# Side-chain swaps in a minibinder against a bacterial YdhG-like protein

A surface that mixes exposed aromatic rings with lysines, arginines and scattered carboxylates poses a chemical problem: a binder must cover the nonpolar patches without leaving charged groups stripped of water and unpaired. The target here, a bacterial YdhG-like domain-containing protein, presented such a site across its strands and loops. All structures and outcomes below were computed, and none was confirmed by experiment.

Target sequence: MKDAQQEQNPSRKIDERIAELGDWRGDMLSRIRVLIRETAPDIVEEWKWRGVPTWYRDGMICTGETYKDKVKMTFAKGASLPDPTGLFNSSLDGNVRRAIDFREGDAIDEEALSALIRAAVARNAS

Starting design, a 71-residue minibinder: NEEKDLKEFLEMYGPKEAKIIREILSDMKKAKTEKEKEKVLEKLGKYVKKNKDLADFYEYVKEYGFEKALA

The two are predicted to dock like this:
């Protein structure tokens, strides 16, 4: 019936946030979340401190914050990850963090994003 | 519980940034008037100019306000 994951309060909170947004930000967050979970099936979803969707595997991988005009995906160790296609477009001057700001109408390069997520998981595992 | 959650959130930051965020959160708790709140935001903005790893925290505080940032 259930394989690797049980229903969690954090996952329900993320469901609710997506539904509450009810616009392109909800759609974007939903697609990002699906890709995260497909890429790292055992990843742990959390609903942190300020109502921020957060994904953990051997430490924090990334967050998914929503704003009035964007959805921001922040990678905790982004500066140490390979990004050959240039997905990171925010927090570029930071020492360790990198982010992707998705705005209305942006396409998600799912192959590149999956590779980035995989690299982040591998970085935490080492 | 709140301290544990804050510690986990701050793991995304280096020790210097985490110290600044804790200072700013303490300032937010003390700010009662709109002028005091504006002063806290100005202080954070100055930190951000010197350290861009704080930019997302600054953006969050501006978007959601002090009440949500402290919750």
């Amino acid at each position: 019936m259930k394989d690797a994951q049980q229903e969690q309060n954090p996952s329900r909170k993320i469901d609710e946030r997506i539904a509450e947004l009810g616009d392109w930000r909800g759609d974007m967050l939903s697609r990002i979340r699906v890709l995260i979970r497909e890429t790292a099936p055992d990843i742990v979803e959390e609903w942190k401190w300020r109502g921020v969707p957060t994904w953990y595997r051997d430490g924090m991988i990334c967050t998914g914050e929503t704003y009035k005009d964007k959805v921001k995906m922040t990678f905790a160790k982004g500066a140490s990850l390979p990004d050959p296609t240039g997905l990171f477009n925010s927090s570029l001057d930071g020492n360790v963090r990198r982010a992707i700001d998705f705005r209305e109408g942006d396409a998600i390069d799912e192959e590149a994003l999956s590779a980035l997520i995989r690299a982040a998981v591998a970085r935490n595992a080492s | 519980n709140e301290e544990k959650d804050l510690k986990e959130f701050l793991e995304m930051y280096g020790p210097k940034e985490a110290k600044i965020i804790r200072e700013i959160l303490s300032d937010m708790k003390k700010a009662k008037t709109e002028k005091e709140k504006e002063k806290v935001l100005e202080k954070l903005g100055k930190y951000v100019k010197k350290n861009k790893d704080l930019a997302d925290f600054y953006e969050y505080v501006k978007e959601y306000g002090f009440e949500k940032a402290l919750a």

At the start, binder helix 1 placed D5, L6 and F9 against target W49, paired E8 with target K48, and laid M12 on target R97. In helix 4, D56 formed a salt bridge with target R97, while E59 paired with target K70 and K72.

Each mutant was made from, and compared with, the best design so far, called the reference. Residues belong to the binder unless assigned to the target.

## Y64→R

Y64→R was tried in helix 4, and predicted binding rose. The tyrosine had hydrogen-bonded to the backbone of target T66. Arginine instead reached the backbone of target R50 and formed a salt bridge with target E65, plausibly outweighing its proximity to the positive target R17. Elsewhere, D53 gained a salt bridge to target R97. This mutant became the reference.

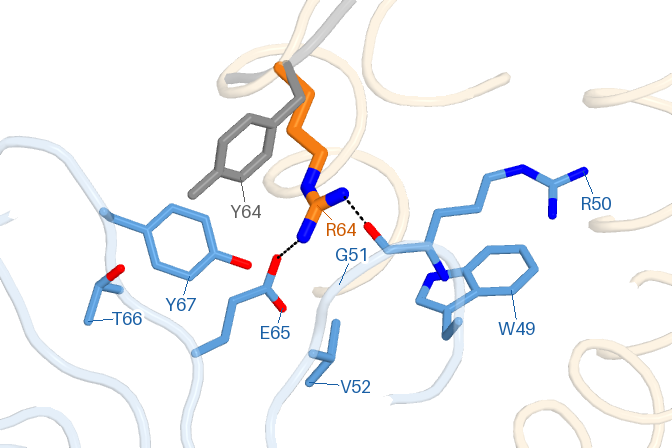
Y64→R beside target R50, E65 and T66, with the old side chain gray, the new one orange and target residues blue. Each close-up shows one of several predicted models, with close polar atoms joined by dashes; only those that persist from model to model count as bonds in the text.

## E3→K, M28→I and D53→N

The E3→K, M28→I, D53→N mutant was predicted to bind far more avidly than the reference. Positions 3 and 28 made no lasting target contact before or after. In helix 4, N53 replaced the salt bridge to target R97 with a hydrogen bond and kept the backbone bond to it. M12 settled onto target W49 as L6 and L25 left it. These contacts did not clearly explain so large a gain, and no swap could be credited alone. All three were carried forward.

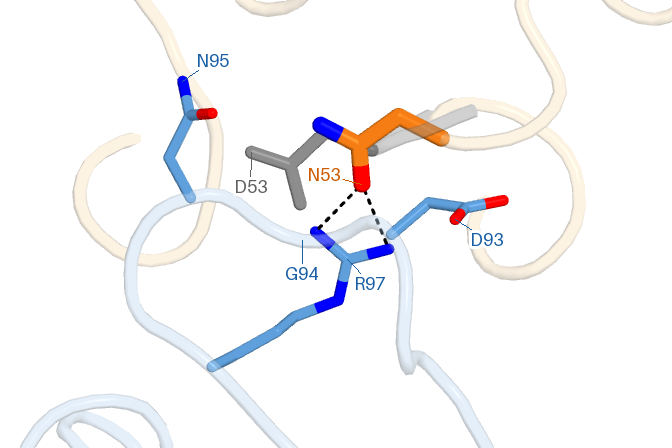
D53→N beside target G94, N95 and R97.

## E8→D, Y60→E and L70→M

With E8→D, Y60→E and L70→M, computed binding strength seemed far lower. D8 preserved the links to target K48 and Y56, and M70 still lay against target W49. In helix 4, however, E60 gave up the tyrosine's packing and hydrogen bond with target W49 and put negative charge near target E65. Repulsion was a plausible cause, though not an isolated one. The reference stood.

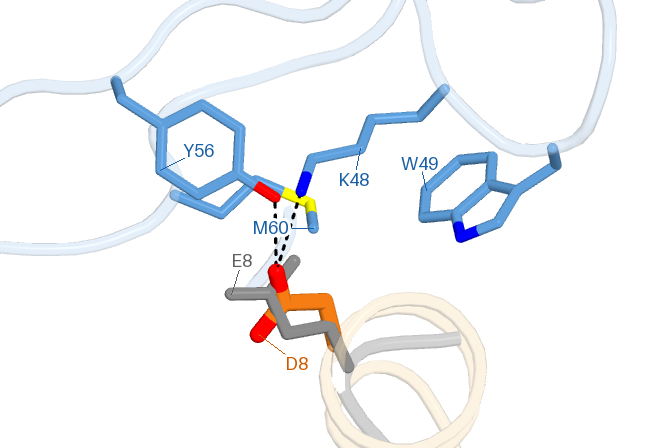
E8→D beside target K48, Y56 and M60.

## N53→K, D56→E and Y60→F

Together, N53→K, D56→E and Y60→F in helix 4 were expected to leave the design less able to bind. K53 bonded to target N95 instead of R97. F60, lacking a hydroxyl, lost the bond to the target W49 backbone and rested on target E65. Those losses may have mattered, although E56 kept the salt bridges to target K72 and R97. None was retained.

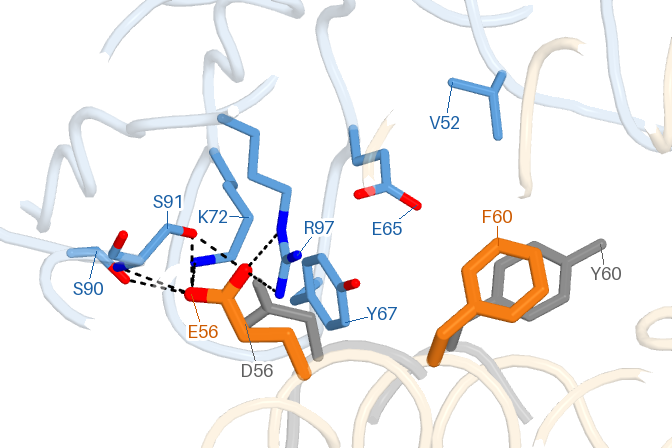
D56→E and Y60→F among target E65, K72, S91 and R97.

## D56→F

The modeled complex suggested that D56→F greatly loosened binding. Aspartate had paired with target K72 and R97 and hydrogen-bonded to target S91, which a phenyl ring cannot do in the same way. The mutant could not be placed reliably on the target, so its contacts were unknown. D56 stayed.

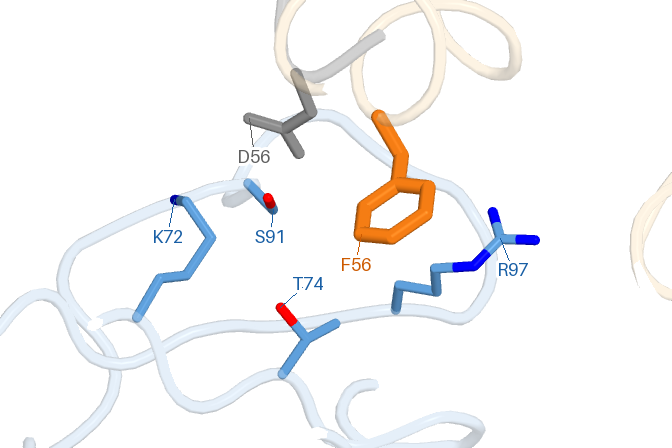
D56→F near target K72, S91 and R97.

## D5→E, E34→Q and N51→S

When D5→E, E34→Q and N51→S were tried, predicted binding held steady. In helix 1, E5 lost the salt bridge to target K48 but still leaned on it, and added a hydrogen bond to the target W49 backbone, perhaps an even trade. Positions 34 and 51 had no persistent target contact. The reference was unchanged.

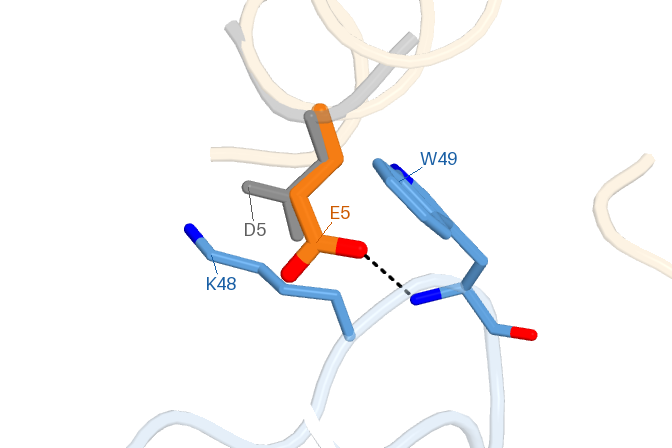
D5→E beside target K48 and W49.

## N53→Q and D56→E

The N53→Q, D56→E mutant was predicted to bind far less avidly. Each swap added a methylene while keeping the functional group. E56 retained its salt bridges, but Q53 lost the hydrogen bonds to target R97 and only grazed that loop. Side-chain length probably mattered here, though the two effects could not be separated. Both swaps were discarded.

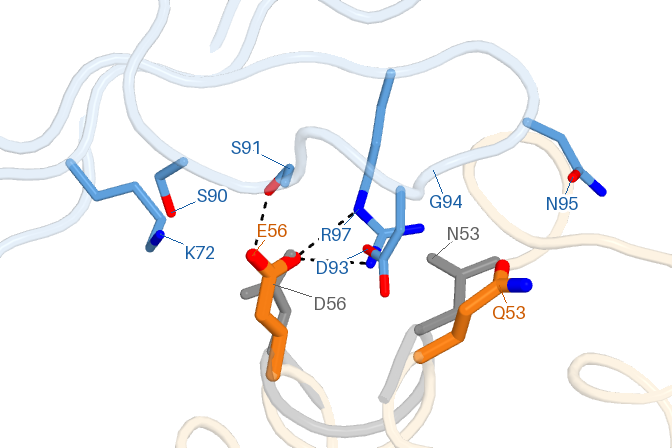
N53→Q and D56→E among target K72, S91, N95 and R97.

## E11→G, Y13→F and E67→D

Modeled binding strength seemed lower with E11→G, Y13→F and E67→D. Position 11 remained marginal to the interface, and F13 covered target R97 as tyrosine had. In the terminal loop, D67 lost the backbone hydrogen bond to target R50. That loss, or glycine's flexibility, may have been responsible. The reference remained.

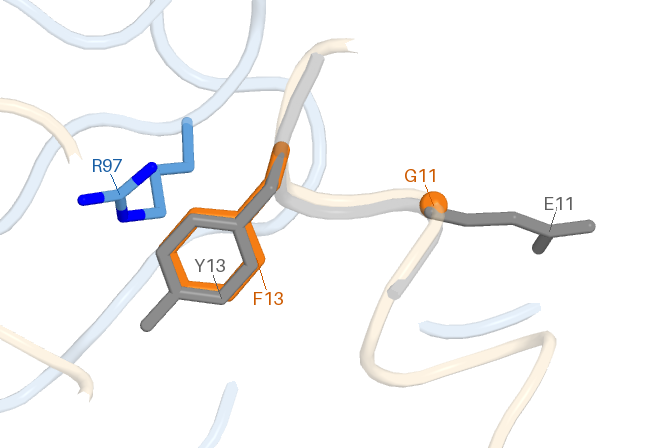
E11→G and Y13→F, shown with target R97.

## L70→I

L70→I was expected to leave the design about as able to bind. Either isomer rested against target W49 from the terminal loop, suggesting tolerance of different nonpolar shapes. R64 lost its bond to the target G51 backbone without evident cost. Leucine was kept.

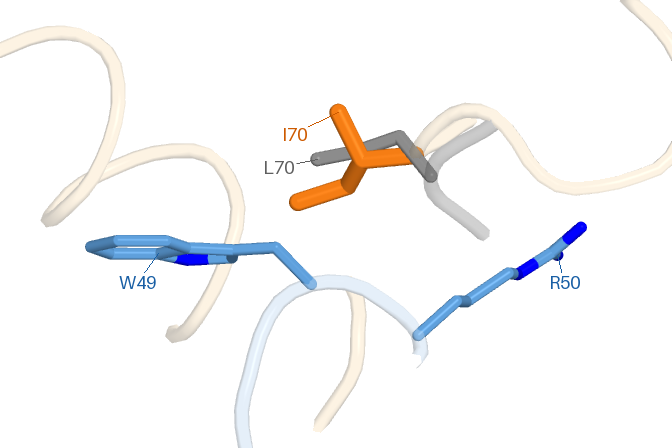
L70→I beside target W49 and R50.

## F9→I

Modeling suggested that F9→I loosened binding sharply. The helix 1 phenylalanine had lain against target W49, and the mutant yielded no trustworthy arrangement of the complex. A smaller, β-branched side chain presumably could not replace a broad ring against the indole. F9 stayed.

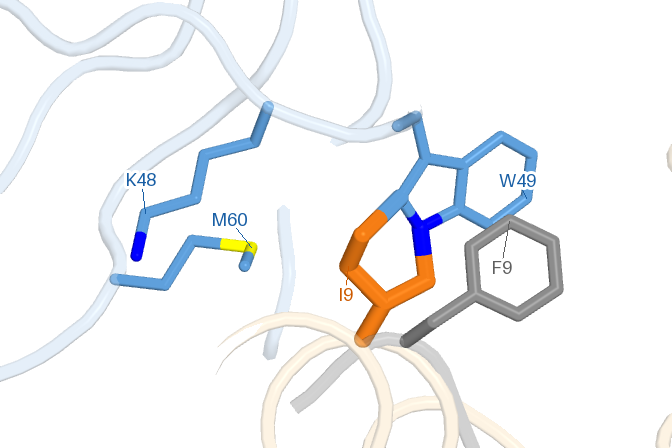
F9→I near target K48, W49 and M60.

## E59→L and A71→L

E59→L and A71→L were tried together, and predicted binding increased. In helix 4, L59 surrendered a salt bridge to target K70 but kept the contact with target Y67, whose ring may favor a nonpolar neighbor. Terminal L71 only brushed target W49 and R50. Meanwhile, Y60 stopped packing against target W49, and E63 and R64 gained bonds to the target backbone. Both swaps entered the reference, their separate contributions unresolved.

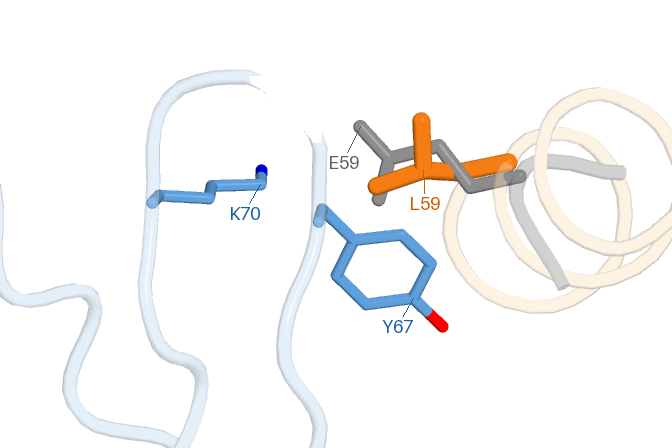
E59→L beside target Y67 and K70.

## Y60→R

The Y60→R mutant was predicted to bind more avidly. By now the tyrosine only skimmed target W49, V52, E65 and Y67, whereas arginine hydrogen-bonded to the target W49 backbone. A long donor seemed to suit this position, consistent with the loss of that bond in the glutamate and phenylalanine mutants. R60 was carried forward.

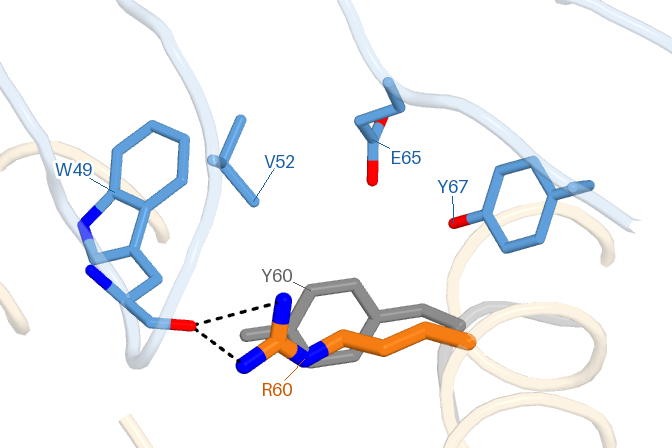
Y60→R among target W49, V52, E65 and Y67.

## D56→S and L71→Y

Computed binding strength appeared far lower with D56→S and L71→Y. Serine hydrogen-bonded to target R97 but lost the salt bridges to target K72 and R97. Y71 made only glancing contact with target W49, against which L71 had by then settled. The missing carboxylate was the likelier cause, given the D56→F result. Neither swap was kept.

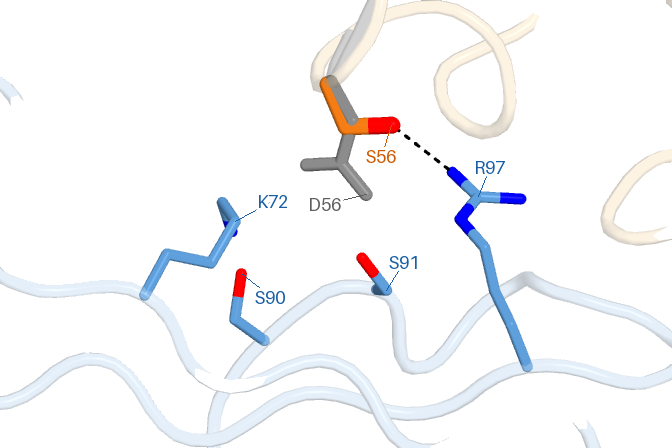
D56→S beside target K72, S91 and R97.

## N53→L and K68→E

N53→L with K68→E was expected to leave the design less able to bind. L53 lay against target D93 and G94 and kept its backbone bond to target R97, but lost the side-chain bond. Binder position 68 stayed peripheral. Nonpolar contact apparently made a poor substitute for the amide, although the charge reversal could have contributed. The reference stood.

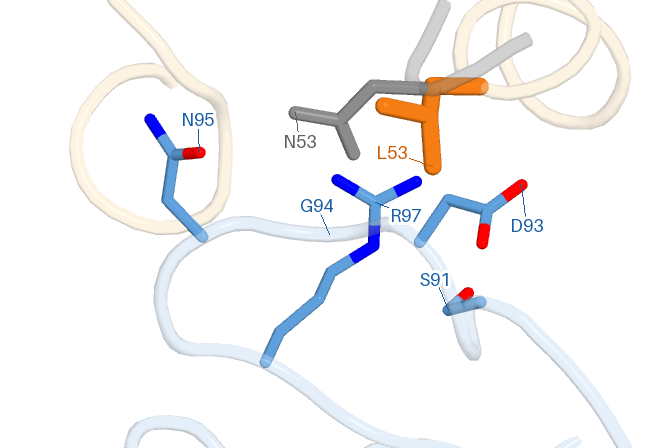
N53→L beside target D93, G94 and R97.

## F9→Y, R64→S and E67→S

The modeled complex suggested that F9→Y, R64→S and E67→S left binding essentially unchanged. Y9 preserved the aromatic contact with target W49. The serines lost the bonds that R64 made to target W49 and R50 and that E67 made to target R50. New links from E2 and L70 to target R50 may have compensated. The swaps were not adopted.

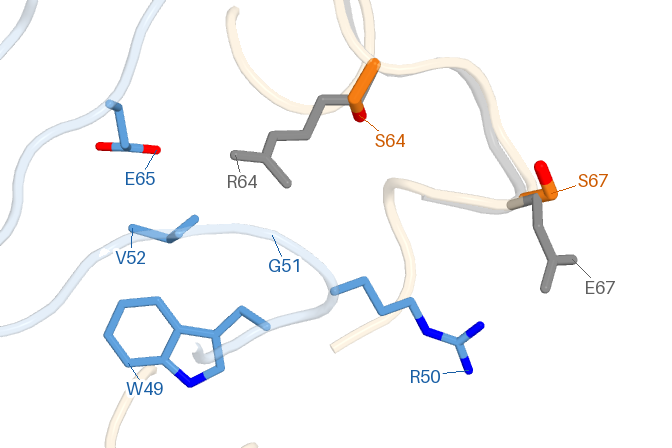
R64→S and E67→S near target W49, R50 and E65.

## D5→N and N53→D

With D5→N and N53→D, predicted binding held level. N5 exchanged a salt bridge to target K48 for a hydrogen bond, while D53 made the opposite exchange at target R97, and D56 lost its pairing with target K72. The result cautioned against crediting the earlier large gain to N53 alone. The reference was retained.

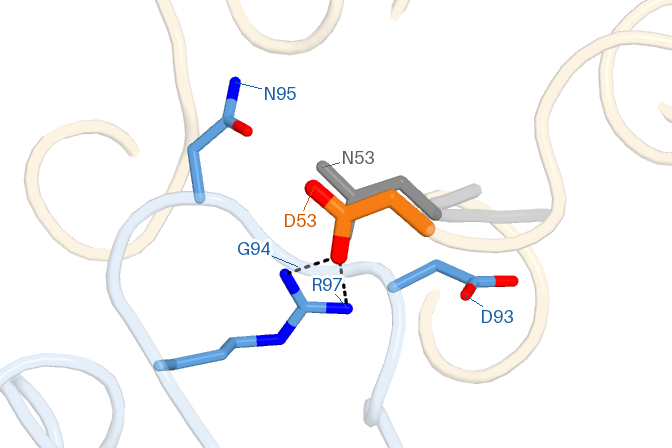
N53→D beside target G94, N95 and R97.

## The resulting design

The best design carried E3→K, M28→I, D53→N, E59→L, Y60→R, Y64→R and A71→L. It was predicted to bind far better than the start, through a confidently modeled interface.

Final sequence: NEKKDLKEFLEMYGPKEAKIIREILSDIKKAKTEKEKEKVLEKLGKYVKKNKNLADFYLRVKERGFEKALL

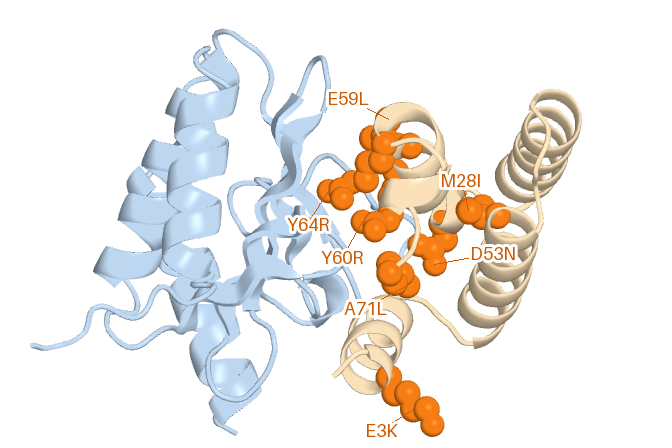
The whole final complex, with the target pale blue, the binder pale orange and side chains that differ from the start as orange spheres.

## What this target wants from a binder

The predictions favored an aromatic ring at binder position 9 against target W49, and aspartate at 56 to pair with target K72 and R97. At 53, they favored a short polar side chain, asparagine or aspartate, facing target R97. Around these, arginine at 60 bonded to the target W49 backbone, leucine at 59 covered target Y67, and E8 and M12 engaged target K48 and W49, respectively. Arginine at 64 helped but appeared replaceable alongside other swaps, while positions 5 and 70 tolerated conservative changes.

The clearest swaps to avoid were isoleucine at 9 and phenylalanine at 56. On the less certain evidence of combined swaps, the predictions also disfavored glutamate or serine at 56, longer or nonpolar side chains at 53, and negative charge at 60 beside target E65.